The target is an XRE family transcriptional regulator from Methylobacterium, possibly a single domain of it.

Target sequence: MITLTRPVFTPQDLQEVLRVRIEEAGSARVAAAALSVSAAYMLDVRHGRRPASRRLLAALGLELAIVPVEPMEGARHVA

Starting nanobody, numbered sequentially along the chain: QVQLVESGGGLVQAGGSLRLSCAASGRILNIGEIGWFRQAPGKEREIVGAIFWVISKPYYADSVRGRVTISRDYAQNTVYLQMNSLKPEDTAVYYCAAKRVTAGGDGDDFEDQEYWGQGTQVTVSS

Co-folded model of the target and the binder:
């Protein structure tokens, strides 16, 4: 069995995803329509003013994940 | 619709390198991820790795980690699979597939992809 280690997206990664989608679409209106959300909402998420809904995440192929806090030392966390 | 066109397969000697290409066209906003798969004779198709289309964030199967690199060329809407230190057991037909963005969909399941390339043969001689 092949094991895959998939990356976990930070909120900043999500903002970058939305920025690039808007750029490739030519406008926030076109990019938002493709994801079935309003342009205003998409821009709010892109700029970090609002959190992404489960629906927006699913439309991007993403979902929320619960990850453990490192117990003693280890990797840096982004809050 | 998204169309995928693969290229770059061929014959290479063990220890060599090869770069495969997967050119995407059509409704590229529908792409969430591009995955690379391979199927060796007598074996099941297996994933080699994948890349998140938009942010070019790749991930790899453990069996090839350290020997392959997946990247995207934004100008050409092309994803590459760079394979190094090739071994005879890497001989297979290599496929790319696009996992589209879907509401409520499982992010892991490439088997439900609507868009696959035709495959390109890679043969590694000893």
């Amino acid at each position: 069995m092949i094991t895959l280690t998939r990356p976990v997206f930070t909120p900043q990664d999500l903002q970058e995803v939305l920025r690039v989608r808007i750029e490739e679409a030519g406008s926030a209106r076109v990019a938002a329509a493709a994801l079935s959300v309003s342009a205003a909402y998409m821009l709010d998420v892109r700029h970090g003013r609002r959190p992404a809904s489960r629906r927006l995440l699913a439309a991007l192929g993403l979902e929320l994940a619960i990850v453990p806090v490192e117990p003693m030392e280890g990797a840096r966390h982004v809050a | 619709q998204v169309q995928l066109v693969e290229s770059g397969g061929g014959l290479v000697q063990a220890g060599g390198s090869l770069r495969l290409s997967c050119a995407a066209s059509g409704r590229i906003l529908n792409i969430g991820e591009i995955g690379w798969f391979r199927q060796a004779p007598g074996k099941e198709r297996e994933i080699v790795g994948a890349i998140f289309w938009v942010i070019s964030k790749p991930y790899y199967a453990d069996s090839v980690r350290g020997r392959v690199t997946i990247s995207r060329d934004y100008a050409q809407n092309t994803v590459y699979l760079q394979m190094n230190s090739l071994k005879p057991e890497d001989t297979a037909v290599y496929y790319c597939a696009a996992k589209r963005v879907t509401a409520g969909g499982d992010g892991d399941d490439f088997e439900d992809q609507e868009y696959w390339g035709q495959g390109t043969q890679v043969t590694v001689s000893s």

Nothing here has been tested at the bench: every structure and every effect on binding is a model's prediction.

The first mutant is V54A+E114A, and its affinity is estimated to be close to that of the starting design. The binder's V54, in CDR2, lies against V17, V20 and R21 on a target helix, and alanine keeps only V17. The binder's position 114, in CDR3, has no lasting contact before or after. The smaller side chain seems tolerated at 54, but the starting design remains the current lead.

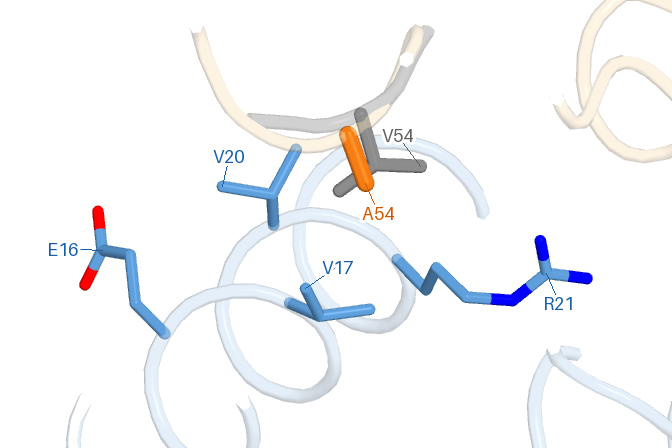
V54A beside target E16, V17, V20 and R21, with the old side chain gray, the new one orange and the target's residues blue. Throughout, dashed lines are the polar contacts of just the one model drawn; the description keeps to bonds found in a majority of the models.

In the D106R mutant, the modelled bond with the target is about as strong as in the current lead. Reversing this CDR3 charge turns an unengaged residue into a salt-bridge partner for target E63. Meanwhile the binder's L29 leaves target A25, and its E46 leaves target I2. The gain and the losses may cancel, and the lead stays.

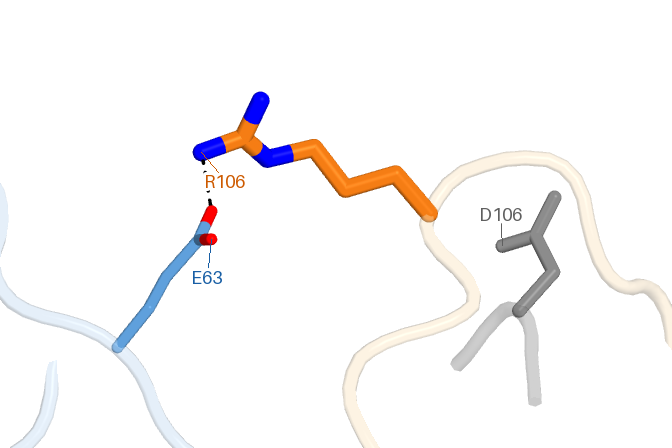
D106R with target E63, the old binder laid onto the new pose.

The sequence containing F52Y is predicted to bind with much the same tightness. In CDR2, either ring rests against target P7 and F9. A backbone hydrogen bond appears between the binder's T102 and target A59, but the added hydroxyl finds no partner, so we keep phenylalanine.

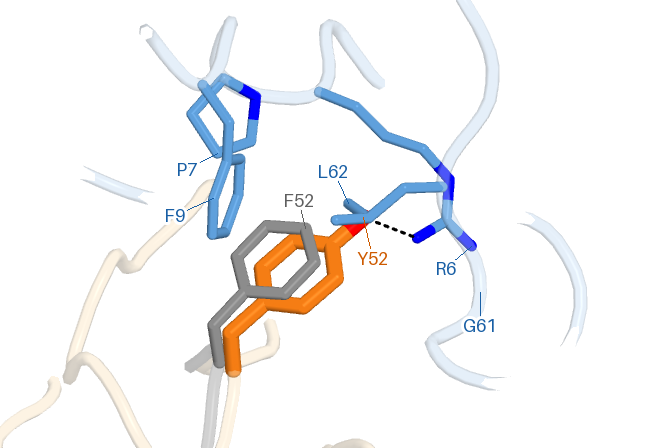
F52Y among target R6, P7, F9, G61 and L62.

Given F52P+Y59F, the model expects diminished binding, and it cannot place the binder reliably. Proline removes the ring that meets target P7 and F9, and it constrains the backbone. The binder's Y59 lies along target L4 through P7 and hydrogen-bonds to R6, and phenylalanine lacks its hydroxyl. Either loss could be responsible.

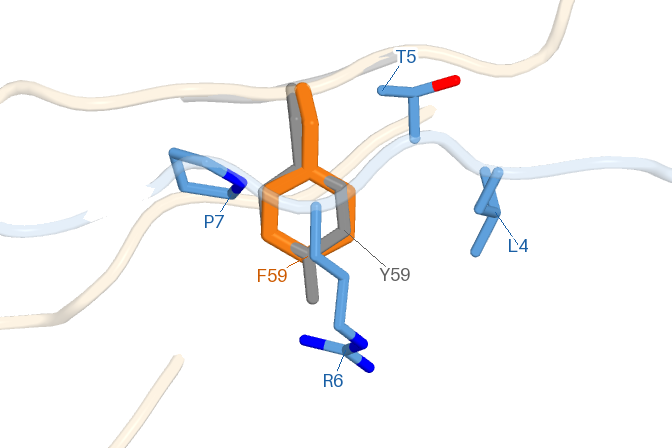
Y59F alongside target L4, T5, R6 and P7.

With G32V+F52Y, the binder is expected to bind far more tightly. In CDR1, valine reaches target L60, where glycine had no side chain to offer. The ring at 52 keeps target F9, trades P7 for V17 and L62, and now hydrogen-bonds to the backbone of L60. The binder's N30 and Y74 also gain hydrogen bonds, to target R21 and E24 respectively, although the salt bridge from its R72 to E24 goes.

Remember that F52Y alone made little difference. Valine therefore seems to matter, either in itself or by helping the tyrosine settle where its hydroxyl is useful. This mutant becomes the current lead.

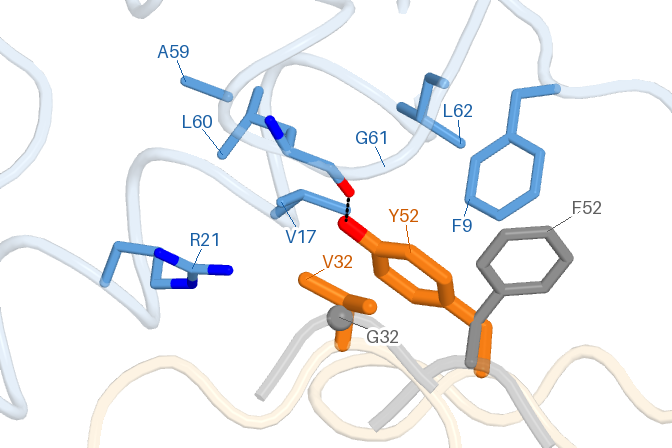
G32V+F52Y with target F9, V17, R21, A59, L60, G61 and L62.

The Y52R mutant's affinity is estimated to be far lower than that of the current lead, and no dependable complex emerges. Here a single replacement is responsible. Arginine can donate hydrogen bonds, but it brings a flexible, charged chain to target F9, V17 and L62, a nonpolar patch that probably suits an aromatic ring much better.

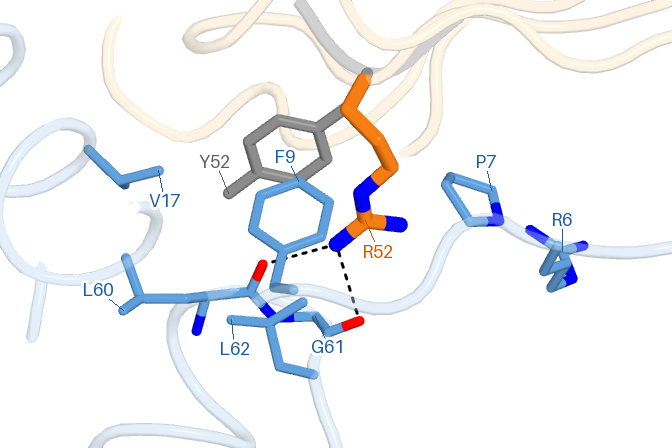
Y52R among target R6, P7, F9, V17, L60, G61 and L62.

In the N30I+I55E mutant, the predicted bond is much weaker than in the lead, and the binder's position is again uncertain. Isoleucine at 30 cannot make asparagine's hydrogen bond to target R21. The binder's I55, in CDR2, sits among target F9, D13, E16 and V17, so glutamate would put a negative charge beside two acids. That looks costly, though we cannot separate the two replacements.

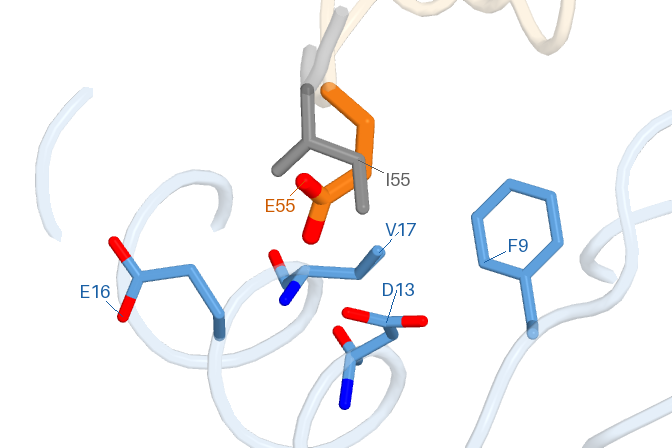
I55E facing target F9, D13, E16 and V17.

The sequence containing Y52I+V54K is predicted to bind far more loosely, with no trustworthy placement on the target. Isoleucine is hydrophobic, but has neither the ring nor the hydroxyl that bonds to the backbone of target L60. Lysine brings a long, charged chain to the spot where valine touches target V17 and V20. Both are plausible liabilities.

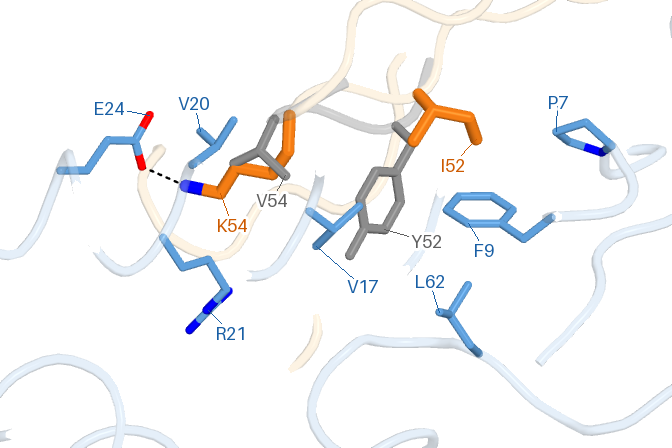
Y52I+V54K with target P7, F9, V17, V20, R21, E24 and L62.

Given N30D+D106R, the model expects improved binding. The binder's R106 again pairs with target E63. Its D30 gives up the hydrogen bond to target R21 and holds no regular contact, but the backbones of its neighbours L29 and I31 now bond to that arginine. L29 also regains target A25, while the binder's Y74 leaves target E24 and its Y52 leaves L62.

Since D106R alone was neutral in the starting design, a better-seated CDR1 is an attractive explanation, though N30D is never tested by itself. We carry both replacements forward in the new lead.

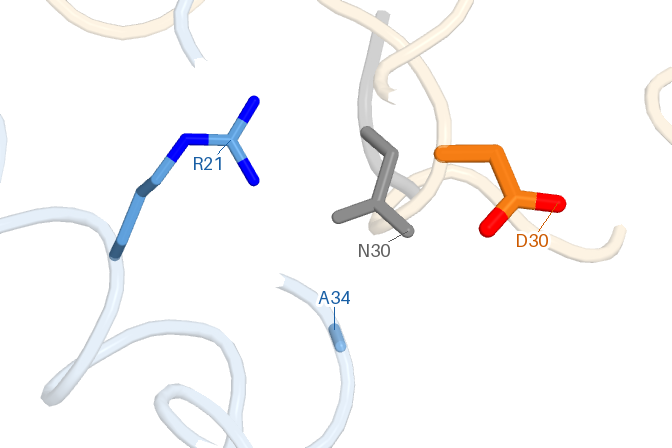
N30D near target R21 and A34.

With I31L+Y52F, the binder is expected to bind far less tightly. Leucine at 31 preserves the backbone hydrogen bond to target R21. Phenylalanine, however, cannot bond to the backbone of target L60, and the ring shifts from V17 toward P7 and L62, keeping F9. The binder's K57 also loses a hydrogen bond to the backbone of target V8. This suggests that the hydroxyl now anchors the ring, although leucine may share in the loss.

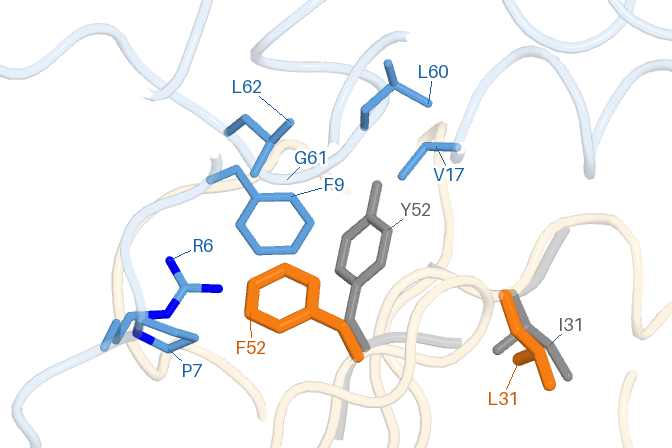
I31L+Y52F with target R6, P7, F9, V17, L60, G61 and L62.

The V32S+K57I mutant's affinity is estimated to be far below the lead's, and the model finds no convincing arrangement. Serine is a small, polar substitute for the valine against target L60. The binder's K57, in CDR2, runs along target P7 and F9, bonds to the backbone of V8 and forms a salt bridge with D13. Isoleucine could supply nonpolar surface there, but not the charge.

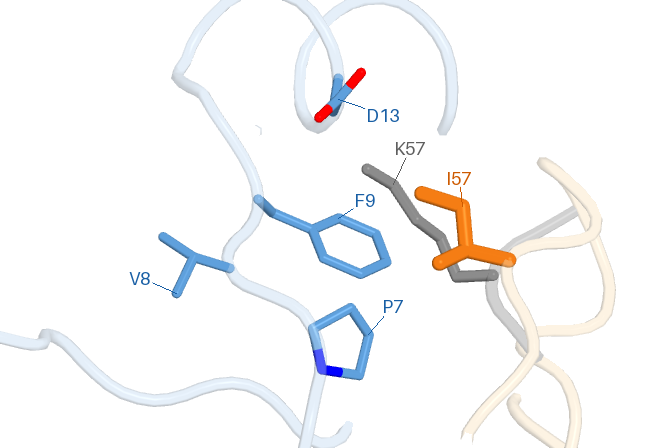
K57I beside target P7, V8, F9 and D13.

In the L29F+K57R mutant, the computed bond is weaker than in the lead. The binder's L29 fits against target E24 and A25, whereas the bulkier phenylalanine only grazes R21 and A25, and the backbone bonds from positions 29 and 31 to R21 disappear. Arginine at 57 retains target P7, F9 and the D13 salt bridge, but misses the V8 backbone. Shape seems to count even when the chemical class is conserved.

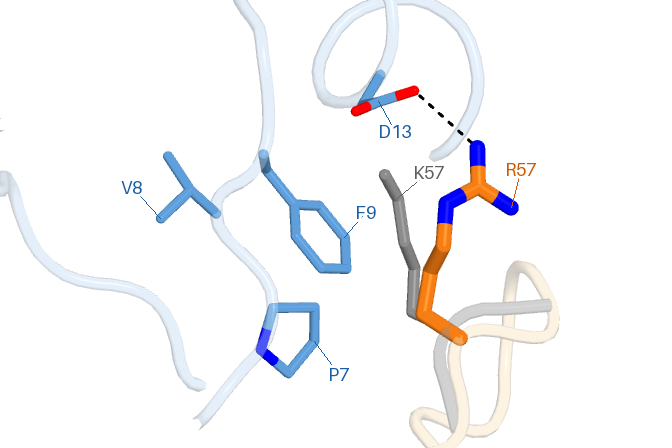
K57R beside target P7, V8, F9 and D13.

The sequence containing G104Y+D108N is predicted to bind about as tightly as the lead. Both positions are in CDR3, at the fringe of the interface. Glycine skims target A58 and tyrosine merely skims R55, while asparagine gives up aspartate's faint contact with target R6. A large ring appears to add little without a surface to settle on, and the lead is unchanged.

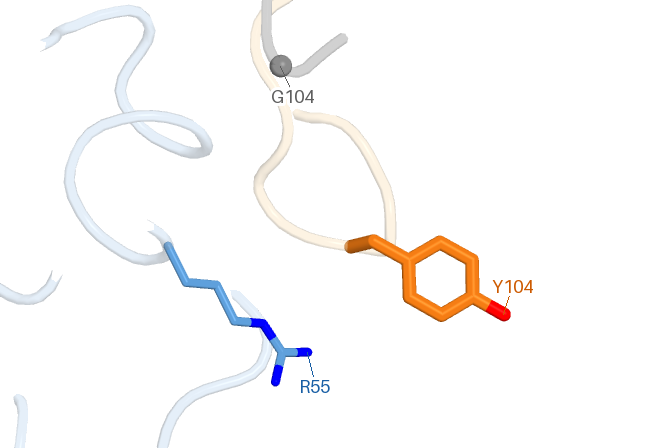
G104Y near target R55, the old binder laid onto the new pose.

Given V54F+Y59Q, the model expects greatly diminished binding. Phenylalanine at 54 keeps target V20 and R21 but exchanges V17 for E24. Glutamine at 59 keeps target L4 and P7 but loses R6. Look also at the binder's Y52, which abandons target V17 and the L60 backbone for R6 and P7, and at its I31, which releases target R21. Bulk at 54 may be pushing the loops out of place, though the lost ring at 59 could contribute.

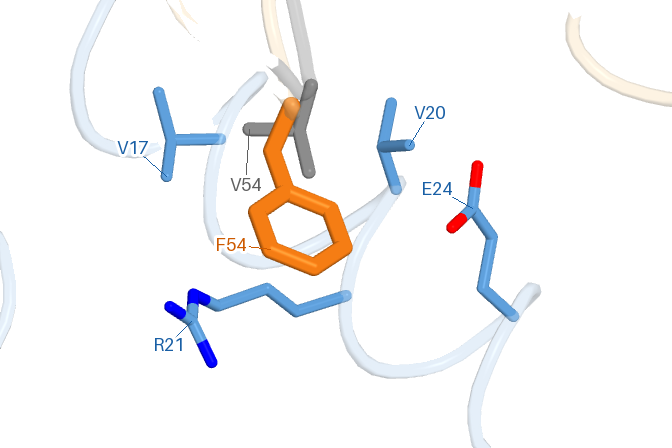
V54F against target V17, V20, R21 and E24.

With K99Q+G104L, the binder is expected to bind less tightly. In CDR3, glutamine loses lysine's glancing contact with target G61, and leucine brushes target R55 instead of A58. Farther away, the binder's Y52 picks up target L62 and its I31 loses the backbone bond to R21. The faint contacts at the replaced positions do not really explain the decline.

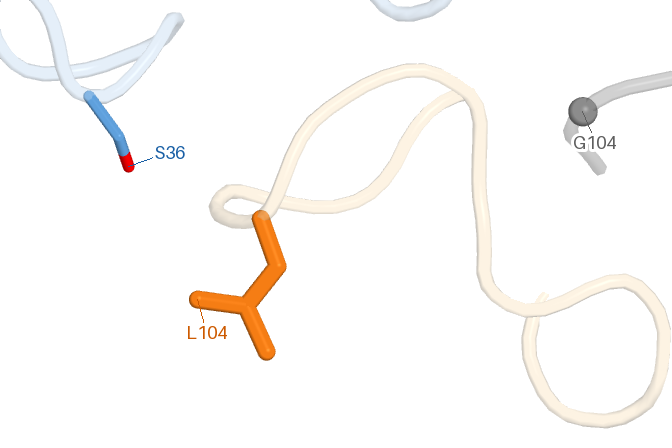
G104L with target S36, the old binder laid onto the new pose.

The L29D+G107K mutant's affinity is estimated to be lower than the lead's. Aspartate might look like a partner for target R21, but hardly reaches it, and leucine's contacts with E24 and A25 are gone. So are the CDR1 backbone bonds to R21, the contact between the binder's V32 and target L60, and the R72 salt bridge to target E24, which the lead had recovered. Lysine at 107 loses only a marginal contact with target R6, so a dislodged CDR1 seems the likelier cause.

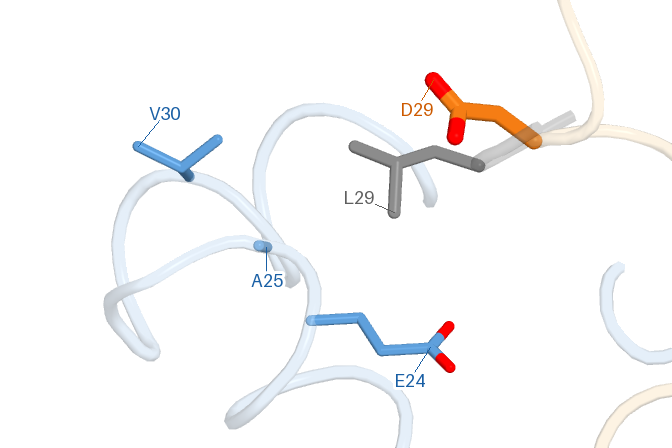
L29D near target E24, A25 and V30.

In the V54A mutant, the modelled bond is stronger than in the lead. Alanine stays against target V17 and V20 and lets go of R21. With no new contact to explain the gain, we can only infer that a smaller side chain lets the loops sit more comfortably. The same replacement was neutral in the starting design, alongside E114A, so its value seems to depend on context. This is our new lead.

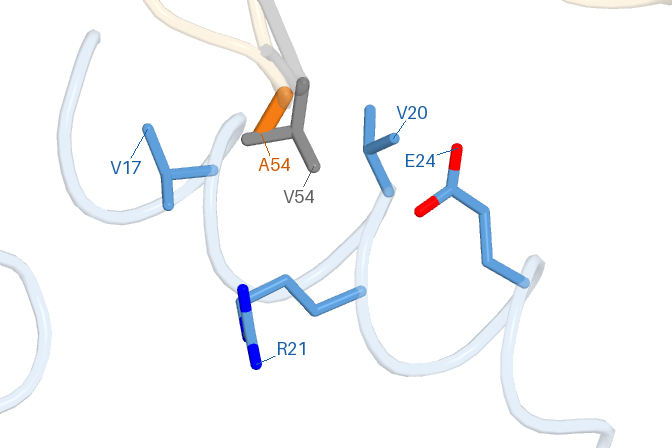
V54A against target V17, V20, R21 and E24.

The sequence containing I55T+G105L is predicted to bind far more loosely. Of isoleucine's target partners, F9, D13, E16 and V17, the smaller and more polar threonine retains only V17. The binder's K57 also loses its bond to the target's V8 backbone. Leucine at 105 forfeits glycine's light touch on target A58 and A59. The loss at 55 looks more important, though it is not isolated.

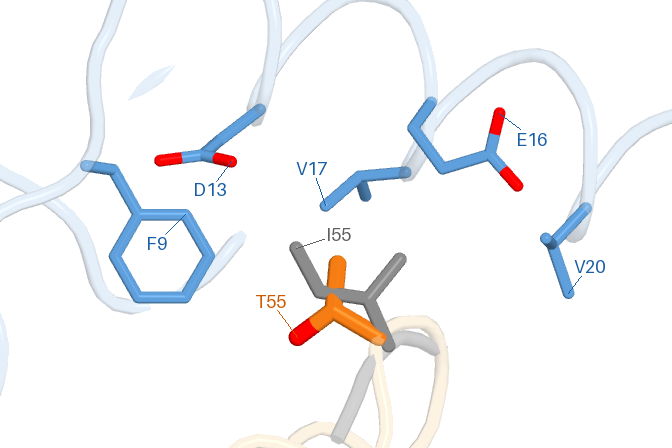
I55T among target F9, D13, E16, V17 and V20.

Given P58V+V101P, the model expects diminished binding. Valine at the binder's position 58 adds a faint contact with target P7, and proline at 101 meets target L35 just as valine did. The contacts offer no clear reason, but moving prolines into and out of loops may alter their preferred shapes.

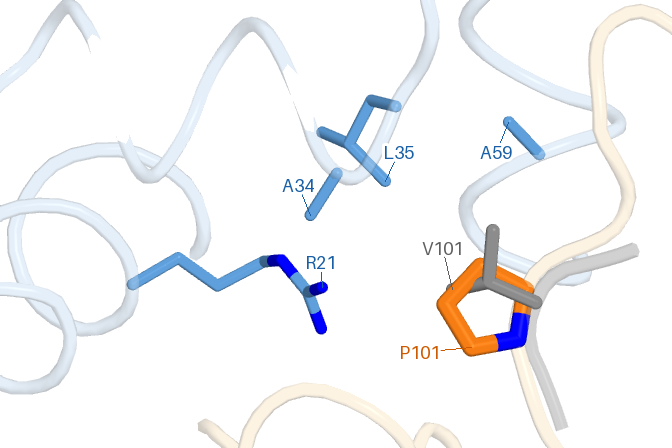
V101P near target R21, A34, L35 and A59.

The best design overall is therefore N30D+G32V+F52Y+V54A+D106R. It has a confidently modelled interface and is predicted to bind far better than the starting nanobody.

Final sequence: QVQLVESGGGLVQAGGSLRLSCAASGRILDIVEIGWFRQAPGKEREIVGAIYWAISKPYYADSVRGRVTISRDYAQNTVYLQMNSLKPEDTAVYYCAAKRVTAGGRGDDFEDQEYWGQGTQVTVSS

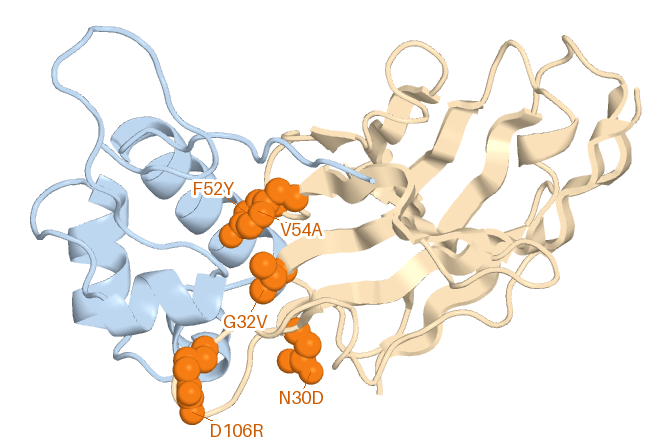
The whole final complex, with the target pale blue, the binder pale orange and the side chains that differ from the start as orange spheres.

So what does this target want? The predictions favor a closely fitted, largely nonpolar surface from CDR2 and CDR1. At its centre they favor tyrosine at binder position 52, against target F9, V17 and L62 and bonded to the L60 backbone, together with valine at 32 against L60. They favor a small alanine at 54 facing target V17 and V20, and isoleucine at 55 spanning F9, D13, E16 and V17.

Around that centre, the favored designs keep lysine at 57 for target D13 and the V8 backbone, tyrosine at 59 along L4, R6 and P7, and leucine at 29 against E24 and A25, with the CDR1 backbone holding R21. The binder's W53 and R72 make polar contacts with target E24, and its I47 and V101 meet L4 and L35. D30 and R106 are favored as a pair, although neither shows a steady contact in the final complex.

The predictions argue against charge or loss of the ring at 52, bulk at 54, polar side chains at 32 and 55, and replacing L29 or K57, with the caution that most of these were tested in pairs. Larger side chains at the CDR3 fringe bring no predicted benefit in the combinations tried.